Engineer: This site on bacterial Peptidase M15A combines charged and polar loops, an exposed strand edge and patches of hydrophobic side chains. How does a minibinder satisfy them together?

The target sequence is: MLLSKHFELAEFVVSETAARQGIDNQPSDQVIANLSGLCEKILEPLRVHLARPVIITSGYRSVELNQAIGGSNTSQHMTGKAADIIVPGITPFDLCTLIESMNLPYGQLINEFGRWTHISLKTSGKPQQTLTAYRDNNQTIYEAGLINV

The starting binder is: NNGLTKGQMKREILRESREVLREHFGRNFRLTVVRSLRDSILYRVDVNVPDFDSDILRDLADFFDDLWVKYPGFALEYVIFANGEIYRFILPN

The predicted pose of the binder on its target:
């Protein structure tokens, strides 16, 4: 099922954990609508600008799947409004900086360990947020703002 | 700040921090105010759970950032000790 020109539903819902444990990870119609919004408002403009594949490394998690992997009961991945992405040949820092400069309507934008970008769709009334996760001196740090790590 | 003093905001930050930690960890955590200055607060969190992972870290980071925005005027830091690892959440002023 196409969510948009370059993105299919399967890219967001495939999970090896769900398959191994027999967990149904099929999204509701509301979640599919949220994923389509994320694709149309953020991922498609980004994909078109870069002329490069945007790879979904983590997408939607059902309540059952999210519980099985120990995720928070408030995880954005359960609503279909967030995804973890990479773009081959572009660092997460540069990708985050680009997304910010394009004024795309993100809610939360995270450079996670210099290894992937977490992005969510903006919700009304909540300001945009940027964060960086990194390792330093055997500590894992989540710091406000975008840092090249 | 919507008519709250800094002292009132500190009390709300502490209350909301304890609440979210309880949601994630039940009774298996300890929250300590290590240092509380006019414009900054340092919290220590000791967590004793077997399933501490990256999704919990991301959820906590999102929530602490929300508190930082909701109660402006503070540098906030949470230092979390879990399973022999140290995790810091830094929200500068």

Analyst: The structures and outcomes here all come from a structural model, so they are plausible predictions that no measurement has confirmed. The binder's second helix runs from the target's Arg61 and Ser72 to its Lys126 and Gln129, while the binder's fourth strand pairs with the target's backbone from Thr140 to Ala144. Each variant is compared with the working design, the best one so far.

Engineer: What happens with D53Y in a binder loop, together with I86S and R88T in the fourth strand?

Analyst: This variant underperforms the start in silico. Binder Asp53 only grazes the target, whereas Ile86 and Arg88 make backbone hydrogen bonds and rest against target Gln139 and Ile141. Small polar replacements may support that pairing less well, but the variant has no reliable placement, and the changes cannot be judged separately.

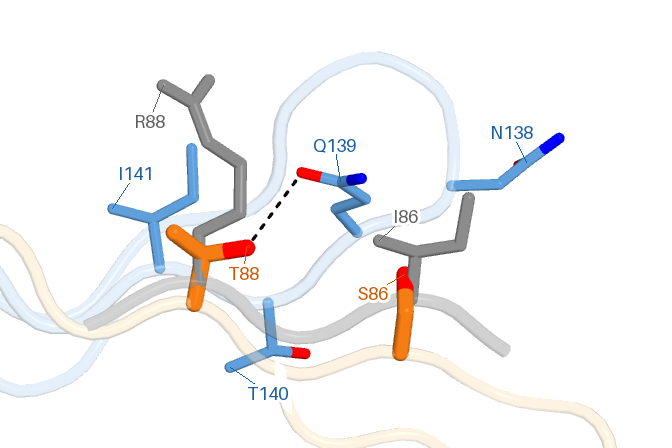
R88T and I86S near target Gln139, Thr140 and Ile141, with old side chains in gray, new ones in orange and target residues in blue. Throughout, dashed lines are the polar contacts of just the one model drawn; a bond that most other predictions lack is treated as absent in the text.

Engineer: And L57Y alone, in the second helix?

Analyst: It is predicted to bind worse, so leucine stays. Binder Leu57 lies against the ring of target Tyr142. A bulkier side chain with a hydroxyl may not fit there, although the modelled complex is too uncertain to show where it goes.

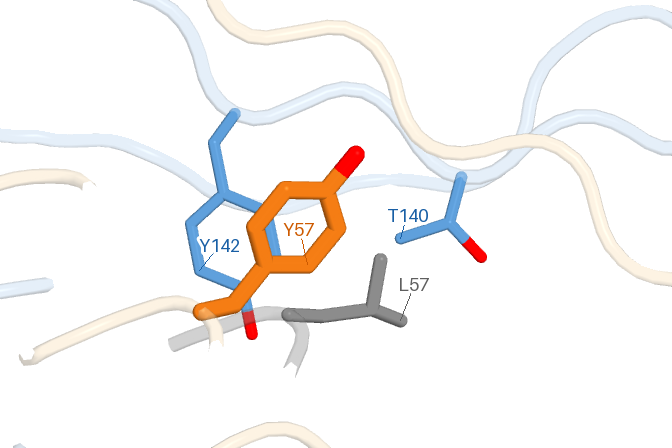
L57Y beside target Thr140 and Tyr142.

Engineer: What about S54A, R58Q and D66L, all in that helix?

Analyst: Together they underperform in silico and are dropped. Binder Ser54 makes little contact, but Arg58 forms salt bridges with target Asp84 and Glu112 and a hydrogen bond with His77, while binder Asp66 pairs with target Lys126. Neutral replacements cannot keep those salt bridges. That is a possible cause, though no dependable arrangement emerges to support it.

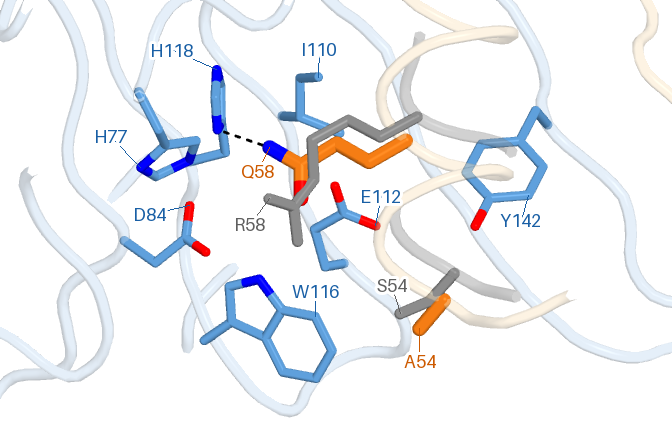
R58Q and S54A with target residues including His77, Asp84, Glu112 and Tyr142.

Engineer: Suppose D62S in the helix comes with I86W and R88G in the strand.

Analyst: Predicted binding is worse, and the start remains the working design. Serine cannot keep binder Asp62's salt bridge to target Lys126, tryptophan adds bulk where Ile86 meets target Gln139, and glycine removes the side chain covering target Ile141. Glycine also tends to destabilize strands. Any of these could matter, since the new contacts are unresolved.

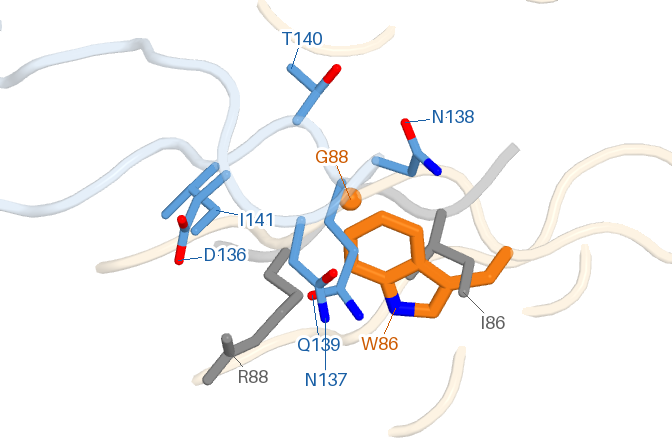
I86W and R88G, with the variant laid onto the earlier design's pose, beside target Asp136 through Ile141.

Engineer: How do D65T, Y87K and I90Y fare?

Analyst: They underperform in silico and are not kept. In the binder's helix, Asp65 hydrogen-bonds to target Gln129. In its strand, Tyr87 leans on target Thr140, and Ile90 sits against target Ile141 and Glu143 while making backbone hydrogen bonds. Both regions may be disturbed, but the model cannot place this variant with confidence.

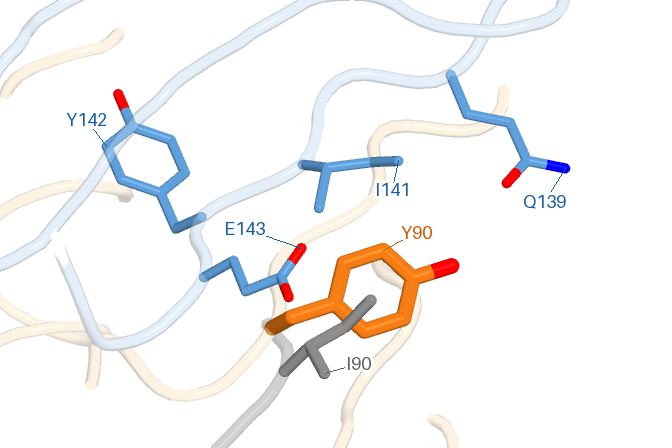
I90Y, with the variant laid onto the earlier design's pose, near target Ile141, Tyr142 and Glu143.

Engineer: What does F89I do in the fourth strand?

Analyst: It outperforms the start in silico and becomes the working design. Binder Phe89 presses against target Tyr142, which isoleucine only brushes. Elsewhere, binder Asp53 gains a hydrogen bond to the backbone of target Ser72, and binder Arg58 meets target Ile110, while salt bridges to target Asp84 and Arg135 disappear. Beta-branched residues suit strands, so isoleucine may help the binder settle, but the contacts alone do not explain the gain.

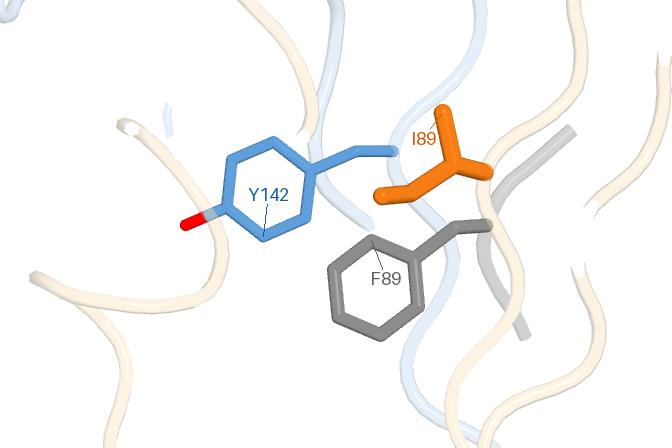
F89I beside target Tyr142.

Engineer: With Ile89 in place, what about D65E?

Analyst: Predicted binding is about the same, so aspartate stays. The longer Glu65 reaches target Leu131 and still touches Gln129, but loses the hydrogen bond to it. Hydrogen bonding at target Ser72 also shifts from binder Asp53 to Asp59. The gains and losses may cancel.

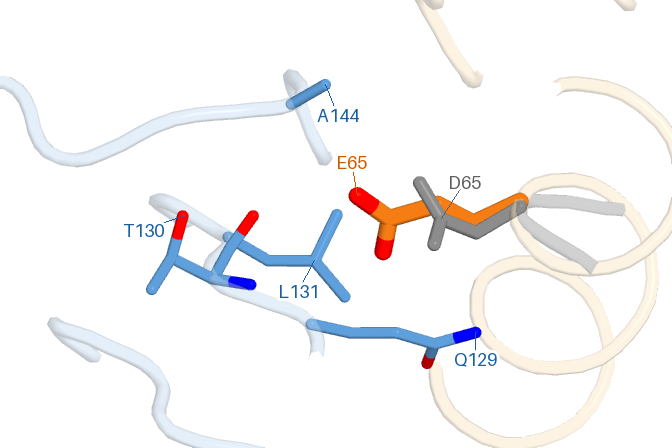
D65E near target Gln129, Leu131 and Ala144.

Engineer: And D65Y at the same position?

Analyst: That variant is predicted to bind far better, and it becomes the working design. Tyr65 also gives up the hydrogen bond, but spreads across target Gln129, Leu131 and Ala144. Binder Leu57 gains contact with target Thr140, and binder Asp66 with target Pro127. Since glutamate reaches Leu131 without benefit, the likely advantage is a broad, uncharged ring covering a largely nonpolar patch.

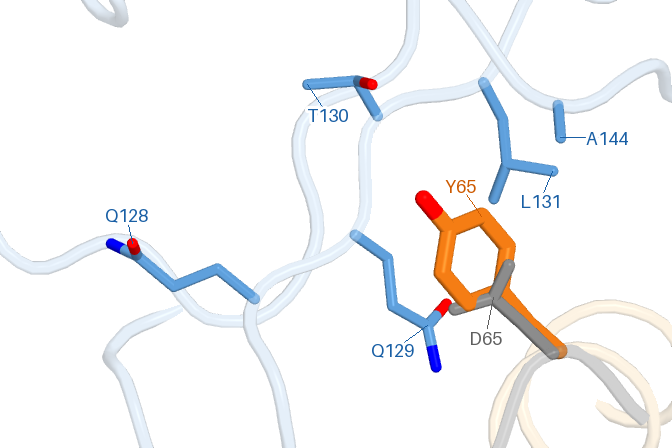
D65Y with target residues including Gln129, Leu131 and Ala144.

Engineer: What about D66I, right beside it?

Analyst: It performs comparably in silico and is not carried forward. Binder Asp66 has a salt bridge to target Lys126, a hydrogen bond to Gln129 and contact with Pro127. Isoleucine simply nestles against Lys126 and Pro127, while binder Ala61 loses touch with target Tyr142. Nonpolar contact seems able to stand in for the polar bonds here.

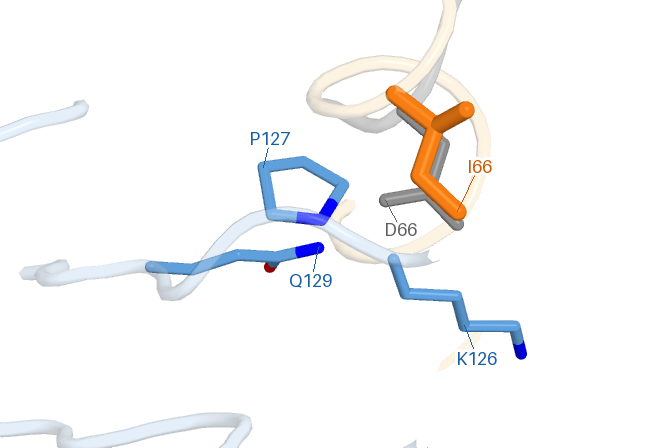
D66I near target Lys126, Pro127 and Gln129.

Engineer: How does D55S do, near the start of that helix?

Analyst: There is no clear difference in predicted binding, so Asp55 remains. Serine loses the salt bridge to target Arg61 but lies against Gly71 and Ser72, and binder Arg58 gains a hydrogen bond to target His118. Either these compensate, or the salt bridge contributes little.

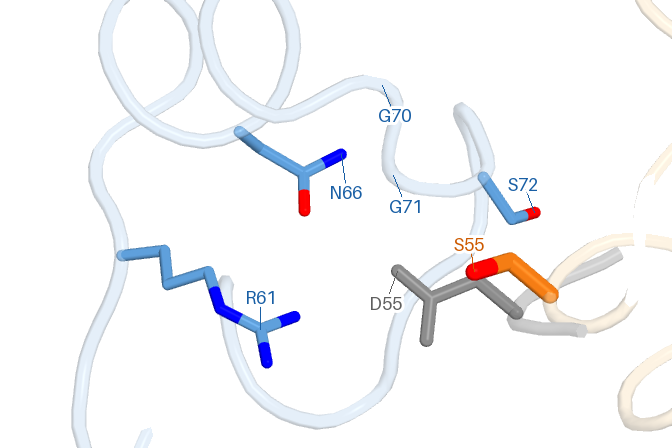
D55S with target residues including Arg61, Gly71 and Ser72.

Engineer: What about D53T and P92R in the binder's loops, with D62G in the helix?

Analyst: This combination outperforms the working design in silico, and all three changes are carried forward. Where Asp53 only skims the target, Thr53 touches target Gly70 and hydrogen-bonds to its backbone. Arg92 replaces proline's faint contact with a salt bridge to target Glu143. Gly62 keeps a backbone hydrogen bond to target Gln129 but loses the aspartate's bonds to Lys126 and Gln129.

Binder Ile86 also loses its backbone bond with target Thr140, and binder Arg58 comes near the like charge of target Arg61. The new loop contacts may outweigh these costs, but no single change can take the credit.

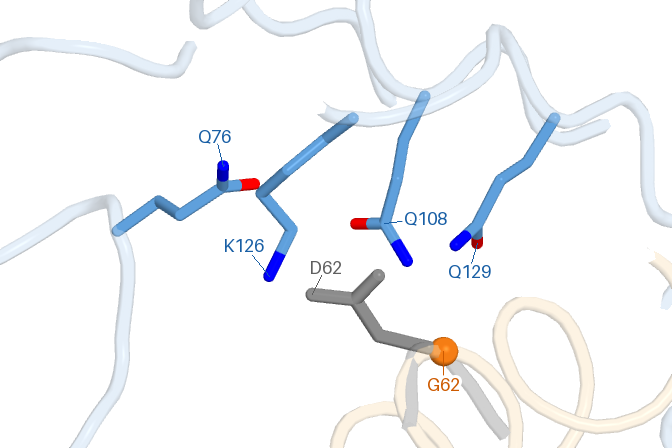
D62G near target Gln76, Gln108, Lys126 and Gln129.

Engineer: From there, what happens with T53L, Y87T and R88L?

Analyst: The variant underperforms by a wide margin in silico and is dropped. Leucine lacks threonine's hydroxyl, and position 53 loses its hold on target Gly70. The binder sits differently altogether: its residues 87 and 88 leave the target strand at Thr140 to Tyr142, with Thr87 now grazing target Ile55 and Ile56, and Leu88 meeting target Glu11. This suggests that side chains help determine whether the backbones pair, though the individual effects are unknown.

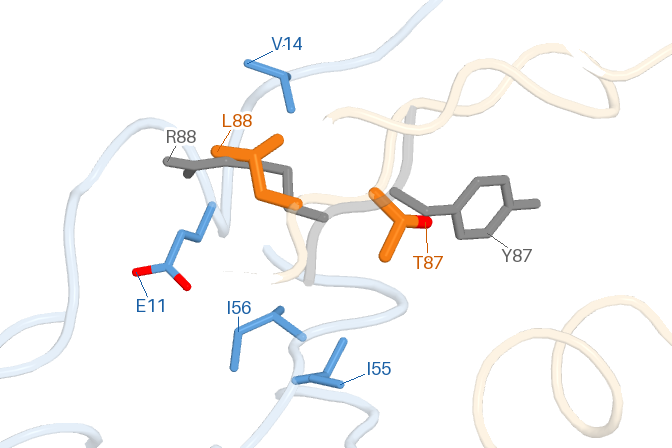
R88L and Y87T, with the old binder laid onto the new pose, near target Glu11, Val14, Ile55 and Ile56.

Engineer: And E85T, earlier in the fourth strand?

Analyst: It roughly matches the working design in silico, so Glu85 stays. The glutamate only brushes target Asn138, and threonine makes no consistent contact. There appears to be little here to lose.

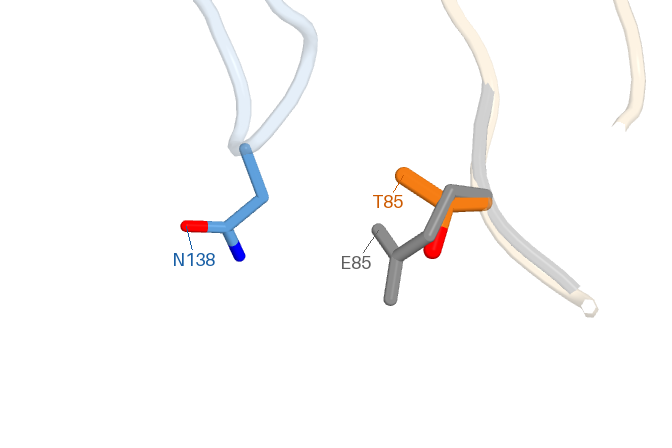
E85T beside target Asn138.

Engineer: What does H24F do in the first helix?

Analyst: Predicted binding is essentially unchanged, and His24 is retained. Histidine lies just within reach of target Thr74, and phenylalanine only skims Ser72 and Thr74, although binder Asp59 gains a hydrogen bond to the backbone of target Ser75. This polar loop probably offers little to a hydrophobic ring.

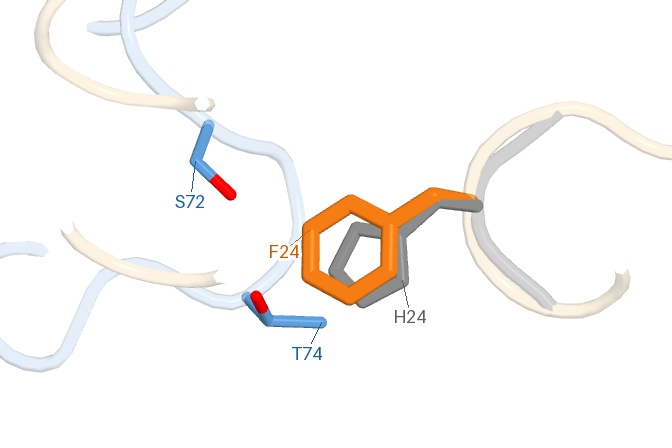
H24F near target Ser72 and Thr74.

Engineer: And S54D in the second helix?

Analyst: It comes out about level in silico and is not kept. Aspartate replaces serine's glancing contact with target Tyr142 by a salt bridge to target Arg135. Pairing charges costs them some hydration, which may offset the attraction.

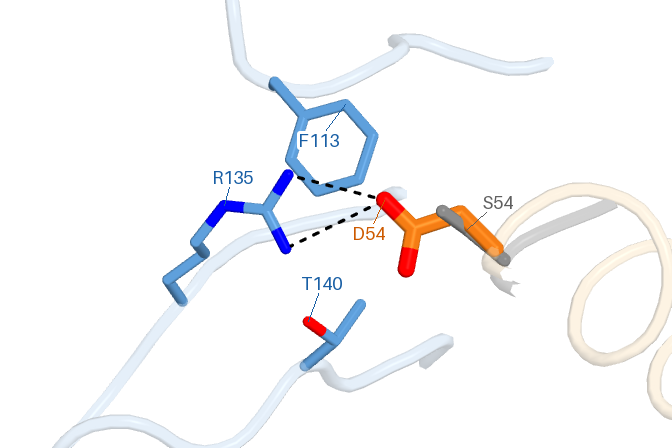
S54D near target Phe113, Arg135 and Thr140.

Engineer: Which design ranks highest overall?

Analyst: The one carrying D53T, D62G, D65Y, F89I and P92R. It is predicted to bind far better than the start, with a confidently modelled interface.

Its sequence is: NNGLTKGQMKREILRESREVLREHFGRNFRLTVVRSLRDSILYRVDVNVPDFTSDILRDLAGFFYDLWVKYPGFALEYVIFANGEIYRIILRN

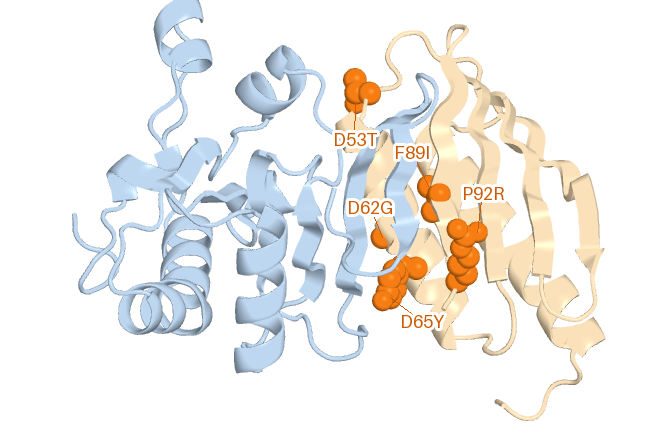
The whole final complex, with the target in pale blue, the binder in pale orange and side chains that differ from the start as orange spheres.

Engineer: So what does this target want from a binder?

Analyst: The predictions favor a helix that covers the target's nonpolar patches, most clearly with tyrosine at binder position 65 over target Gln129, Leu131 and Ala144, and with leucine at 57 against target Tyr142. Binder Arg58 pairs with target Glu112, and binder Asp59 hydrogen-bonds to the target's Ser72 loop, though neither is tested alone.

Beside the helix, they favor a strand paired with the target's edge, with Ile86, Tyr87, Arg88 and Ile90 supplying side-chain contact and isoleucine preferred to phenylalanine at 89. A small hydroxyl residue at binder position 53 and a positive charge at 92 are supported only as a set with Gly62.

The predictions argue against tyrosine at 57 and against replacing several of the strand's contact residues at once. They also give little reason to chase individual salt bridges, since adding one at binder position 54, or removing one at 55 or 66, leaves computed binding about the same.